The target is the bacterial ribosomal silencing factor RsfS.

Target sequence: MTIEPEAVAEALAAAALSLNATDVVILDMRELVDYTDLFVLCTARNRRHVQAMADEIRQIGKRELDLPCAGIEGLPAARWVLVDFESVVVHIFDAPLRAFYNLDGLWADAPRLEIPQVEGSAEDKDERFPEPFGA

Starting binder sequence: DEEEEEEEEEEFEEEVEEYFDEEDIEEFAEDLSHFSDKTLQRMIKMYKKNAKLAKKNGKDSFERAIILFIFLAARKAYRAKEAEERKR

Folding the sequences together gives this model.
Amino acid sequence: MTIEPEAVAEALAAAALSLNATDVVILDMRELVDYTDLFVLCTARNRRHVQAMADEIRQIGKRELDLPCAGIEGLPAARWVLVDFESVVVHIFDAPLRAFYNLDGLWADAPRLEIPQVEGSAEDKDERFPEPFGA
Amino acid sequence: DEEEEEEEEEEFEEEVEEYFDEEDIEEFAEDLSHFSDKTLQRMIKMYKKNAKLAKKNGKDSFERAIILFIFLAARKAYRAKEAEERKR
């Protein structure tokens, strides 16, 4: 049973969101490259976060999608990491790298797909209720 | 055709110099050296094509310079790896 590339990308983007990635985007690359269908772009806060995301995304692909990755590249530097699922390539950026080189403009011509809405992804909003101190 | 390609790449280098110097390219090429030869070849092809399209579509000079910068860094990383393999 072959899962559609769009469903793969949506699941991997949701995984990135659940791992606290920012700037998550799914790009349709079929008219721009000949080796994959879709990119999932995401940003981690720092290199350690990039490494953790790469490992967890690999595991989620295998565990939840029955889709082992073909390879991971960009380690150990962890400034720009690729997790290759053949029909989908996940790009994980260290936040300083993405901001410094203004990399968001690189794929402006690629059509963008809808990002899945992850329930409970409003963790940024729980700051309204700071953790109570012990009574 | 190689002569045309070489002239085209020299034009790219001139366009990048306004925003990035050679040290910037070398530094980024080191970051990219962790990618496989296959991935670097894919990057070189994609970013060279994107740079040509950006010029044809009239994108601003900074956006085009970023695309060319990545192309040049990827090419430098790939050529450095190829040279090491041939040196023994």

All structures here are computed, as is every judgment that a change strengthens, weakens or maintains binding; none is measured.

The starting binder is the first template, the design against which each mutant is compared. In F20L/F35V, both mutations fall in binder loops: F20 has no stable target contact, while F35 lies against target E73, G74, W80 and L82. The mutant is expected to be a much weaker binder. It cannot be placed confidently on the target. Valine may be too short to cover this patch, although F20L could also contribute.

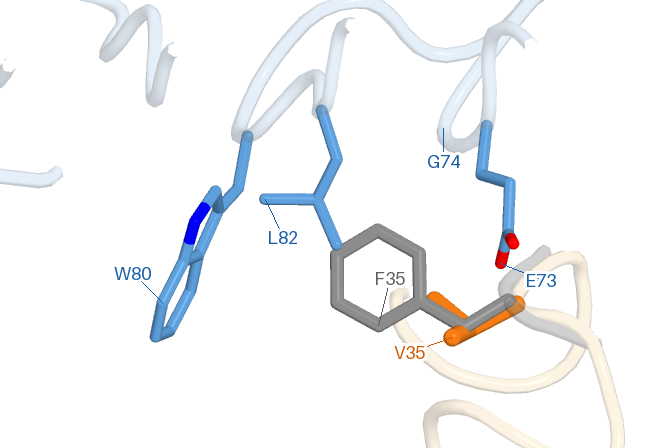
F35V, overlaid on the template's pose near target E73, G74, W80 and L82, with the old side chain gray, the new one orange and target residues blue. Here and below, any dashes link polar atoms that lie close in one sampled model; the text follows the consensus of the predictions, so the two can differ.

F35V/S36R pairs the same valine with a mutation of binder S36, which hydrogen-bonds to target E73 through both backbone and side chain. The calculation strongly disfavors it. Again no reliable pose emerges. The shared F35V is the simplest explanation, leaving the effect of arginine unresolved.

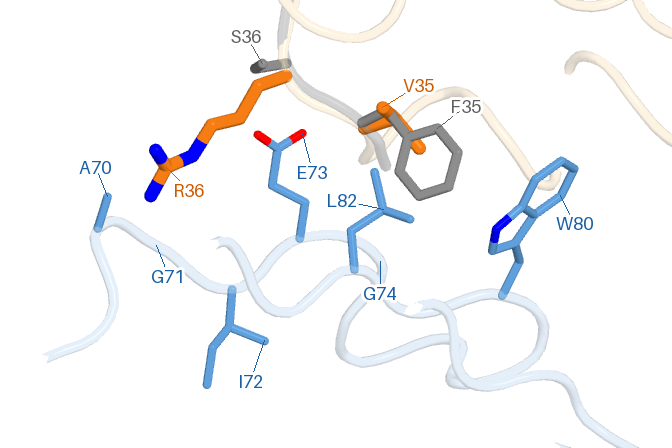
F35V/S36R, overlaid on the template's pose near target E73, G74, W80 and L82.

D31N/Y47N alters binder D31 in helix 2, salt-bridged to target R79, and Y47 in helix 3, which rests on target L106. Predicted affinity is essentially unchanged, and the template stays. N31 only grazes target A77 and R79, and N47 grazes L106. Binder M46 trades target V33 for W107, and I70 gains target L103. Either the original contacts matter little or the new ones compensate.

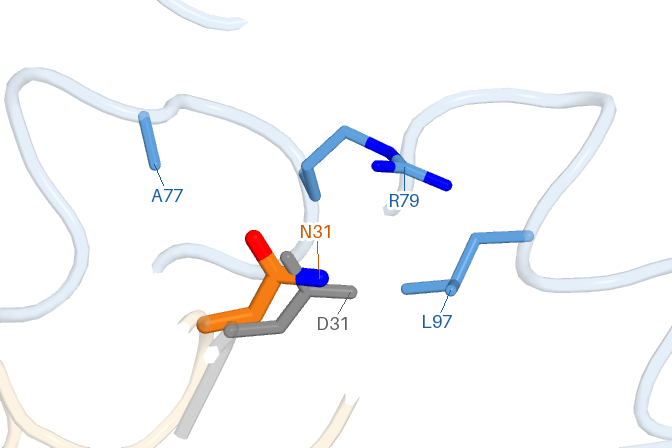
D31N with target A77, R79 and L97.

D31Y/Y47G replaces the same salt-bridging aspartate and packing tyrosine. This mutant is predicted to bind worse. Y31 meets target A77, R79 and W80 and hydrogen-bonds to the W80 backbone, while G47 makes no lasting contact. The pose shifts, separating binder H34 from target G74 and binder F35 from target L82. The bulky ring may displace its neighbors, or glycine may loosen helix 3.

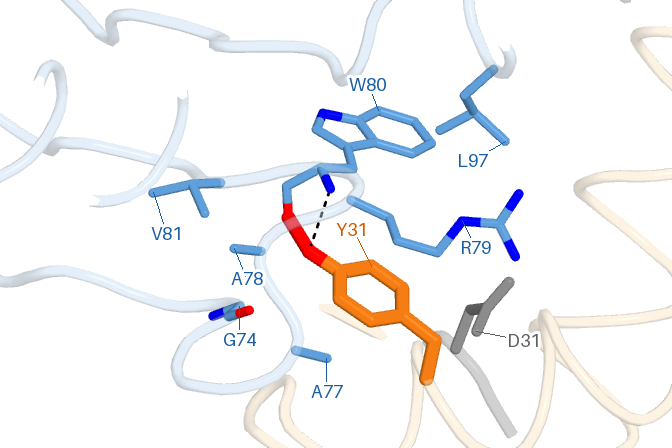
D31Y with target A77, R79 and W80.

F35Y/F69Y adds hydroxyls to binder F35, on the target patch around W80, and to F69 in helix 4, which touches target Y101. The pair is inferior by the score. Y35 keeps target E73, G74 and L82 and exchanges packing on W80 for a hydrogen bond to its backbone; Y69 adds a hydrogen bond to Y101. However, binder H34 loses target G74 and I66 loses target N102. The new bonds may not repay the lost packing and the cost of shedding water.

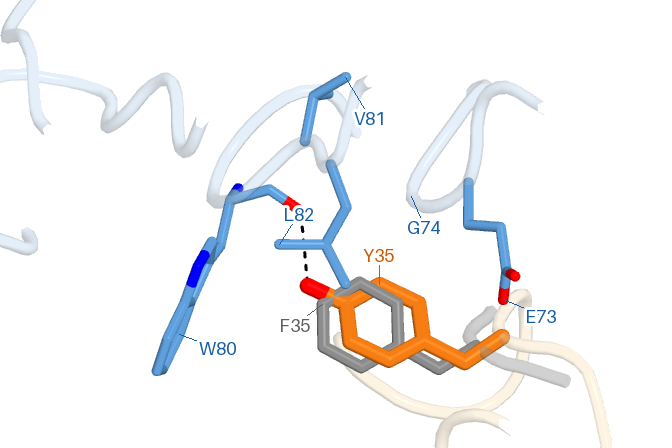
F35Y with target E73, G74, W80 and L82.

F35L/Y47P removes the binder rings that contact the target's W80 patch and L106, respectively. It is expected to reduce affinity. The pose is too uncertain to assign contacts. Leucine lacks the flat face of phenylalanine, and proline could disrupt helix 3; either might be responsible.

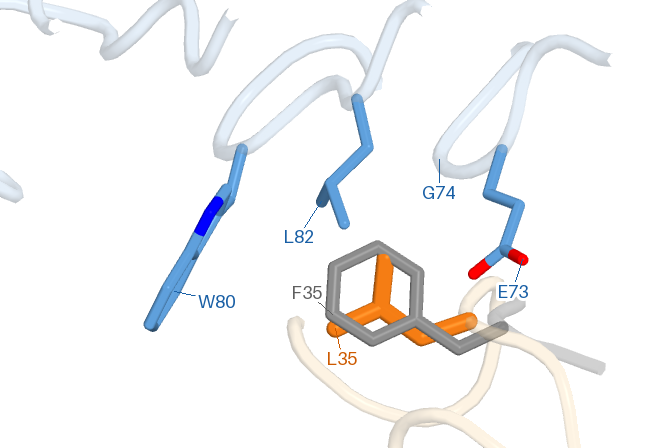
F35L with target E73, G74, W80 and L82.

D31I/F35Y changes the binder's salt-bridge partner for target R79 and the ring beside target W80. The mutant is predicted to bind better and becomes the template. I31 lies against R79, and Y35 again bonds to the W80 backbone. Binder F28 gains target L103, F62 gains target N102, and Y47 hydrogen-bonds to target W107. Isoleucine plausibly suits the nonpolar stem of the arginine. Because F35Y appears in both a favored and a disfavored pair, its own contribution remains unclear.

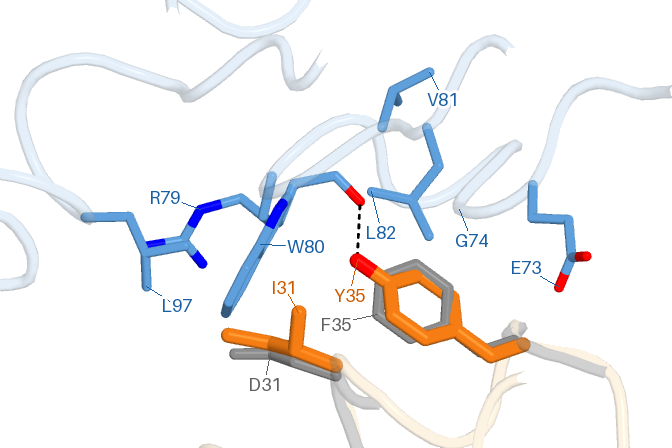
D31I/F35Y with target E73, R79, W80 and L82.

M43T/K59R involves binder M43 in helix 3, packed against target W80, and loop residue K59, salt-bridged to target D109. A large drop in affinity is expected. T43 has no persistent contact, and binder F62 loses target N102. R59 keeps the salt bridge and adds a hydrogen bond to the target G105 backbone. Suspicion thus falls on threonine, which is shorter than methionine and less suited to a helix.

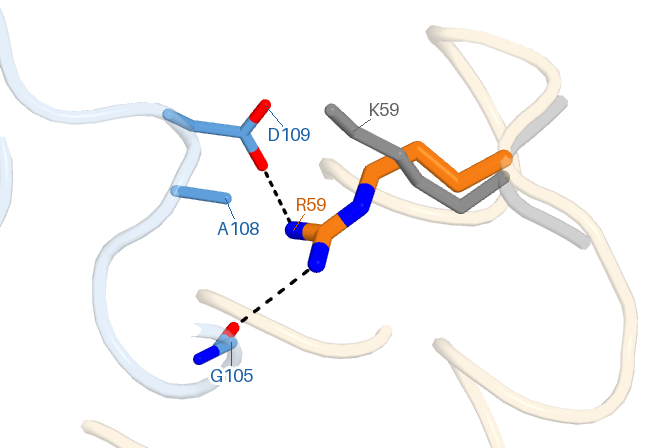
K59R with target G105, A108 and D109.

L32F/K59R combines that replacement of the D109-bound lysine with a mutation of binder L32 in helix 2, which in this template only brushes target W80. The calculation favors the pair, and both mutations are kept. F32 sits against W80, while R59 retains D109 and touches target A108. Binder F20 and D24 now engage target Y101, although Y47 loses its bond to target W107. The larger ring probably fills space beside the tryptophan. Arginine is evidently tolerated, further implicating M43T in the preceding mutant.

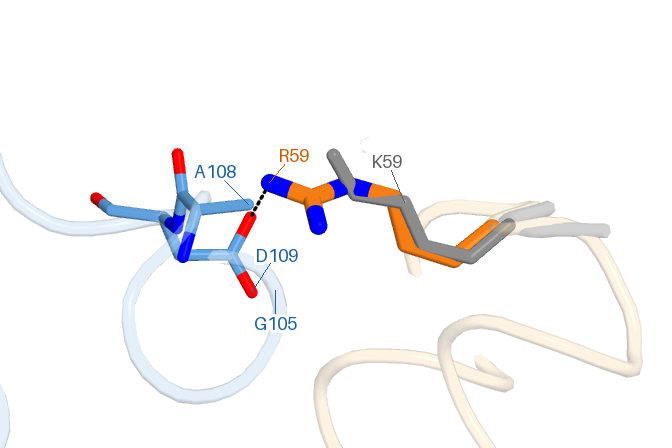
K59R with target G105, A108 and D109.

D24Q/N50L alters binder D24 in helix 2, which touches and hydrogen-bonds to target Y101, and N50 in helix 3, marginally in contact with target L32. It is expected to enhance affinity and becomes the template. Q24 keeps the packing without the hydrogen bond. Binder L50 and K49 both settle against target L32, while binder K45 loses its salt bridge to target D34. Matching leucine with leucine is a likely benefit, though the mutations are not tested separately.

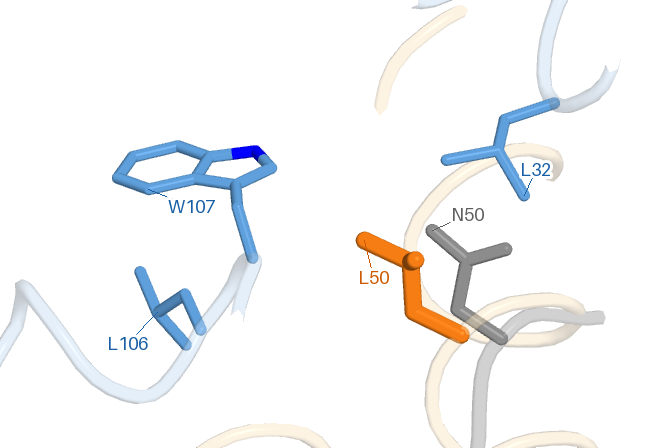
N50L with target L32, L106 and W107.

F32W/L53P changes binder F32, resting on target W80, and L53 in helix 3, which skims target L32 and D109. The result is far inferior by the score. W32 still contacts W80, but P53 has no stable partner. Packing is lost between binder E27, Y47 and R59 and target Y101, W107 and A108, respectively. Proline may distort the helix, though crowding by tryptophan cannot be excluded.

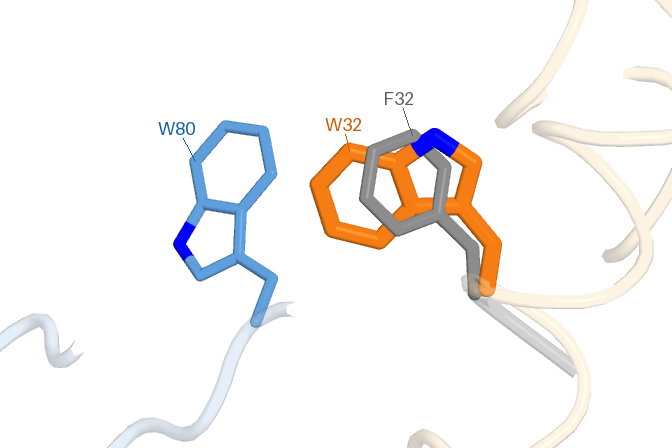
F32W with target W80.

E27D/I67V shortens two binder side chains. E27 in helix 2 forms a salt bridge with target R79 and both touches and hydrogen-bonds to target Y101; I67 in helix 4 contacts target L106. The mutant is expected to be a weaker binder. V67 retains L106 and the binder K45 salt bridge returns, but D27 keeps only R79. Aspartate seems too short to reach both partners.

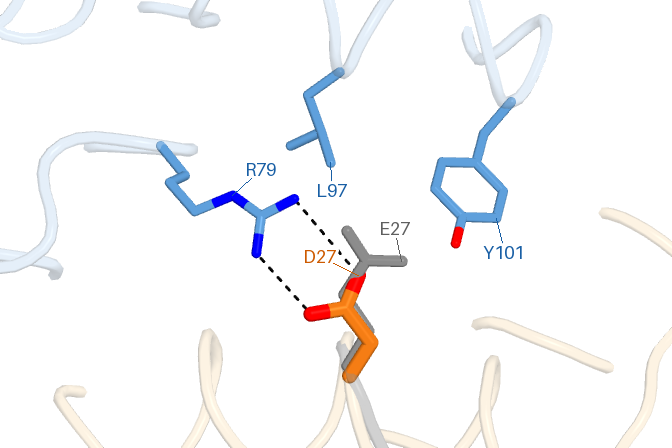
E27D with target R79, L97 and Y101.

F20Y/I66L modifies binder F20, now against target Y101, and I66 in helix 4, against target L106. This pair is superior by the score and is carried forward. Y20 maintains its contact, while L66 spreads across target L103, G105 and L106. Binder K45 again pairs with target D34. Leucine's different branching may fit this surface better, although F20Y may share the credit.

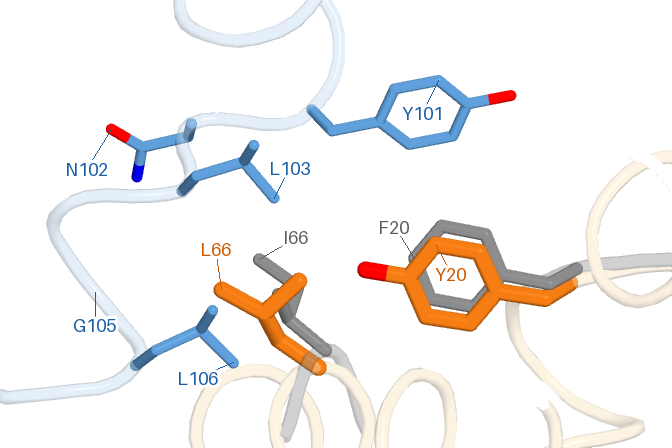
F20Y/I66L with target Y101, L103, G105 and L106.

F28I/I44V alters binder F28 in helix 2, which spans target W80, L97, Y101 and L103, and I44 in helix 3, which has no regular target contact. The calculation rates it about equal to the template, which is retained. I28 keeps only Y101, and V44 remains unengaged. Binder I70 gains target W80, while K45 loses target D34. These contacts do not readily explain why losing so much packing costs so little.

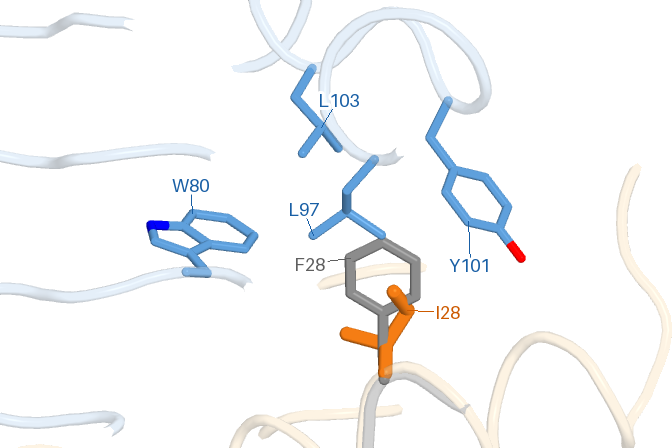
F28I with target W80, L97, Y101 and L103.

Y19F/E82K changes binder residues in helices 1 and 4, neither in sustained contact with the target. Predicted binding is about the same, and neither mutation is adopted. Both new residues also stay clear of the interface, consistent with the lack of effect.

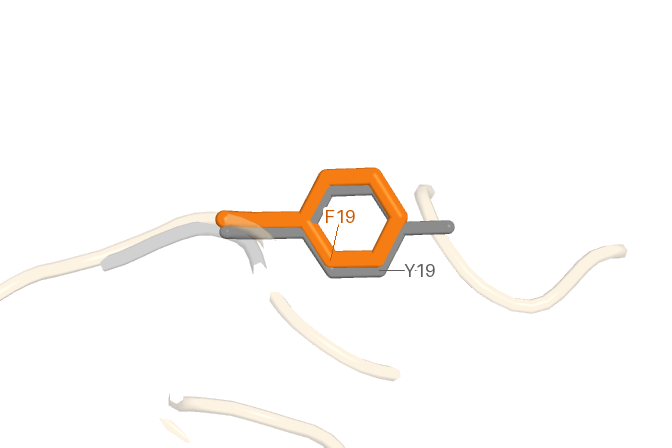
Y19F, with no target residue close enough to be drawn.

S36V/R59E replaces binder S36, hydrogen-bonded to target E73, and R59, which forms a salt bridge with target D109 and touches target A108, bonding to its backbone. The mutant is predicted to bind much worse, and the template stands. No dependable pose is obtained. Valine lacks the serine hydroxyl and glutamate would face a like charge, so either could undermine a polar anchor.

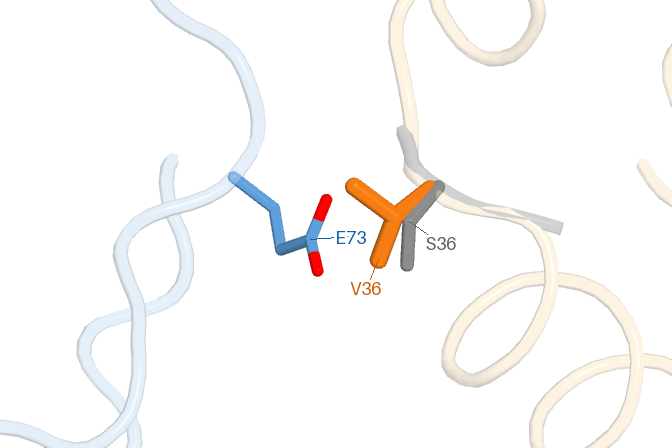
S36V, overlaid on the template's pose near target E73.

The best design carries F20Y/D24Q/D31I/L32F/F35Y/N50L/K59R/I66L. It has a confidently modelled interface and is expected to be a much stronger binder than the start.

Final binder sequence: DEEEEEEEEEEFEEEVEEYYDEEQIEEFAEIFSHYSDKTLQRMIKMYKKLAKLAKKNGRDSFERALILFIFLAARKAYRAKEAEERKR

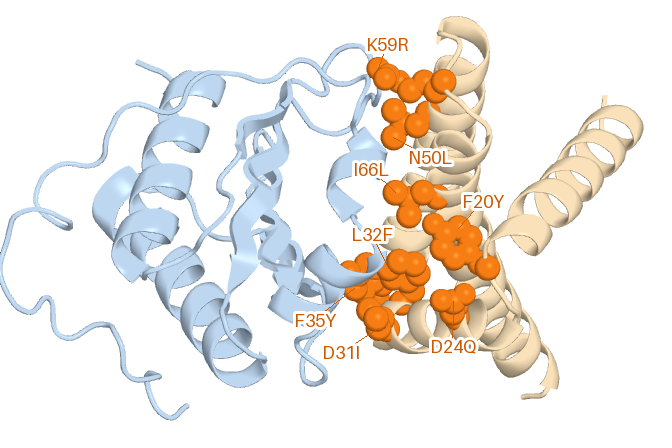
The final complex, with the target pale blue, the binder pale orange and side chains that differ from the start as orange spheres.

Although every mutation is assessed in a pair, the predictions favor broad nonpolar coverage of this target. Around target W80 and R79, they favor phenylalanine or tyrosine at binder position 35, phenylalanine at 32, methionine at 43 and isoleucine at 31, where a salt bridge appears dispensable. Leucines at binder positions 50 and 66 suit target L32 and the L103–L106 stretch. Binder Y20, Q24, F28 and F69 surround target Y101, with isoleucine apparently tolerated at 28.

The favored polar anchors are serine at binder position 36 for target E73, a glutamate at 27 long enough to reach target R79 and Y101, and a positive side chain at 59 for target D109. The calculations argue against aliphatic residues at binder position 35, shorter side chains at 27 and 43, an acid at 59, and proline or glycine within helix 3. Added hydrogen bonds do not by themselves ensure better predicted binding, particularly when neighboring packing is lost.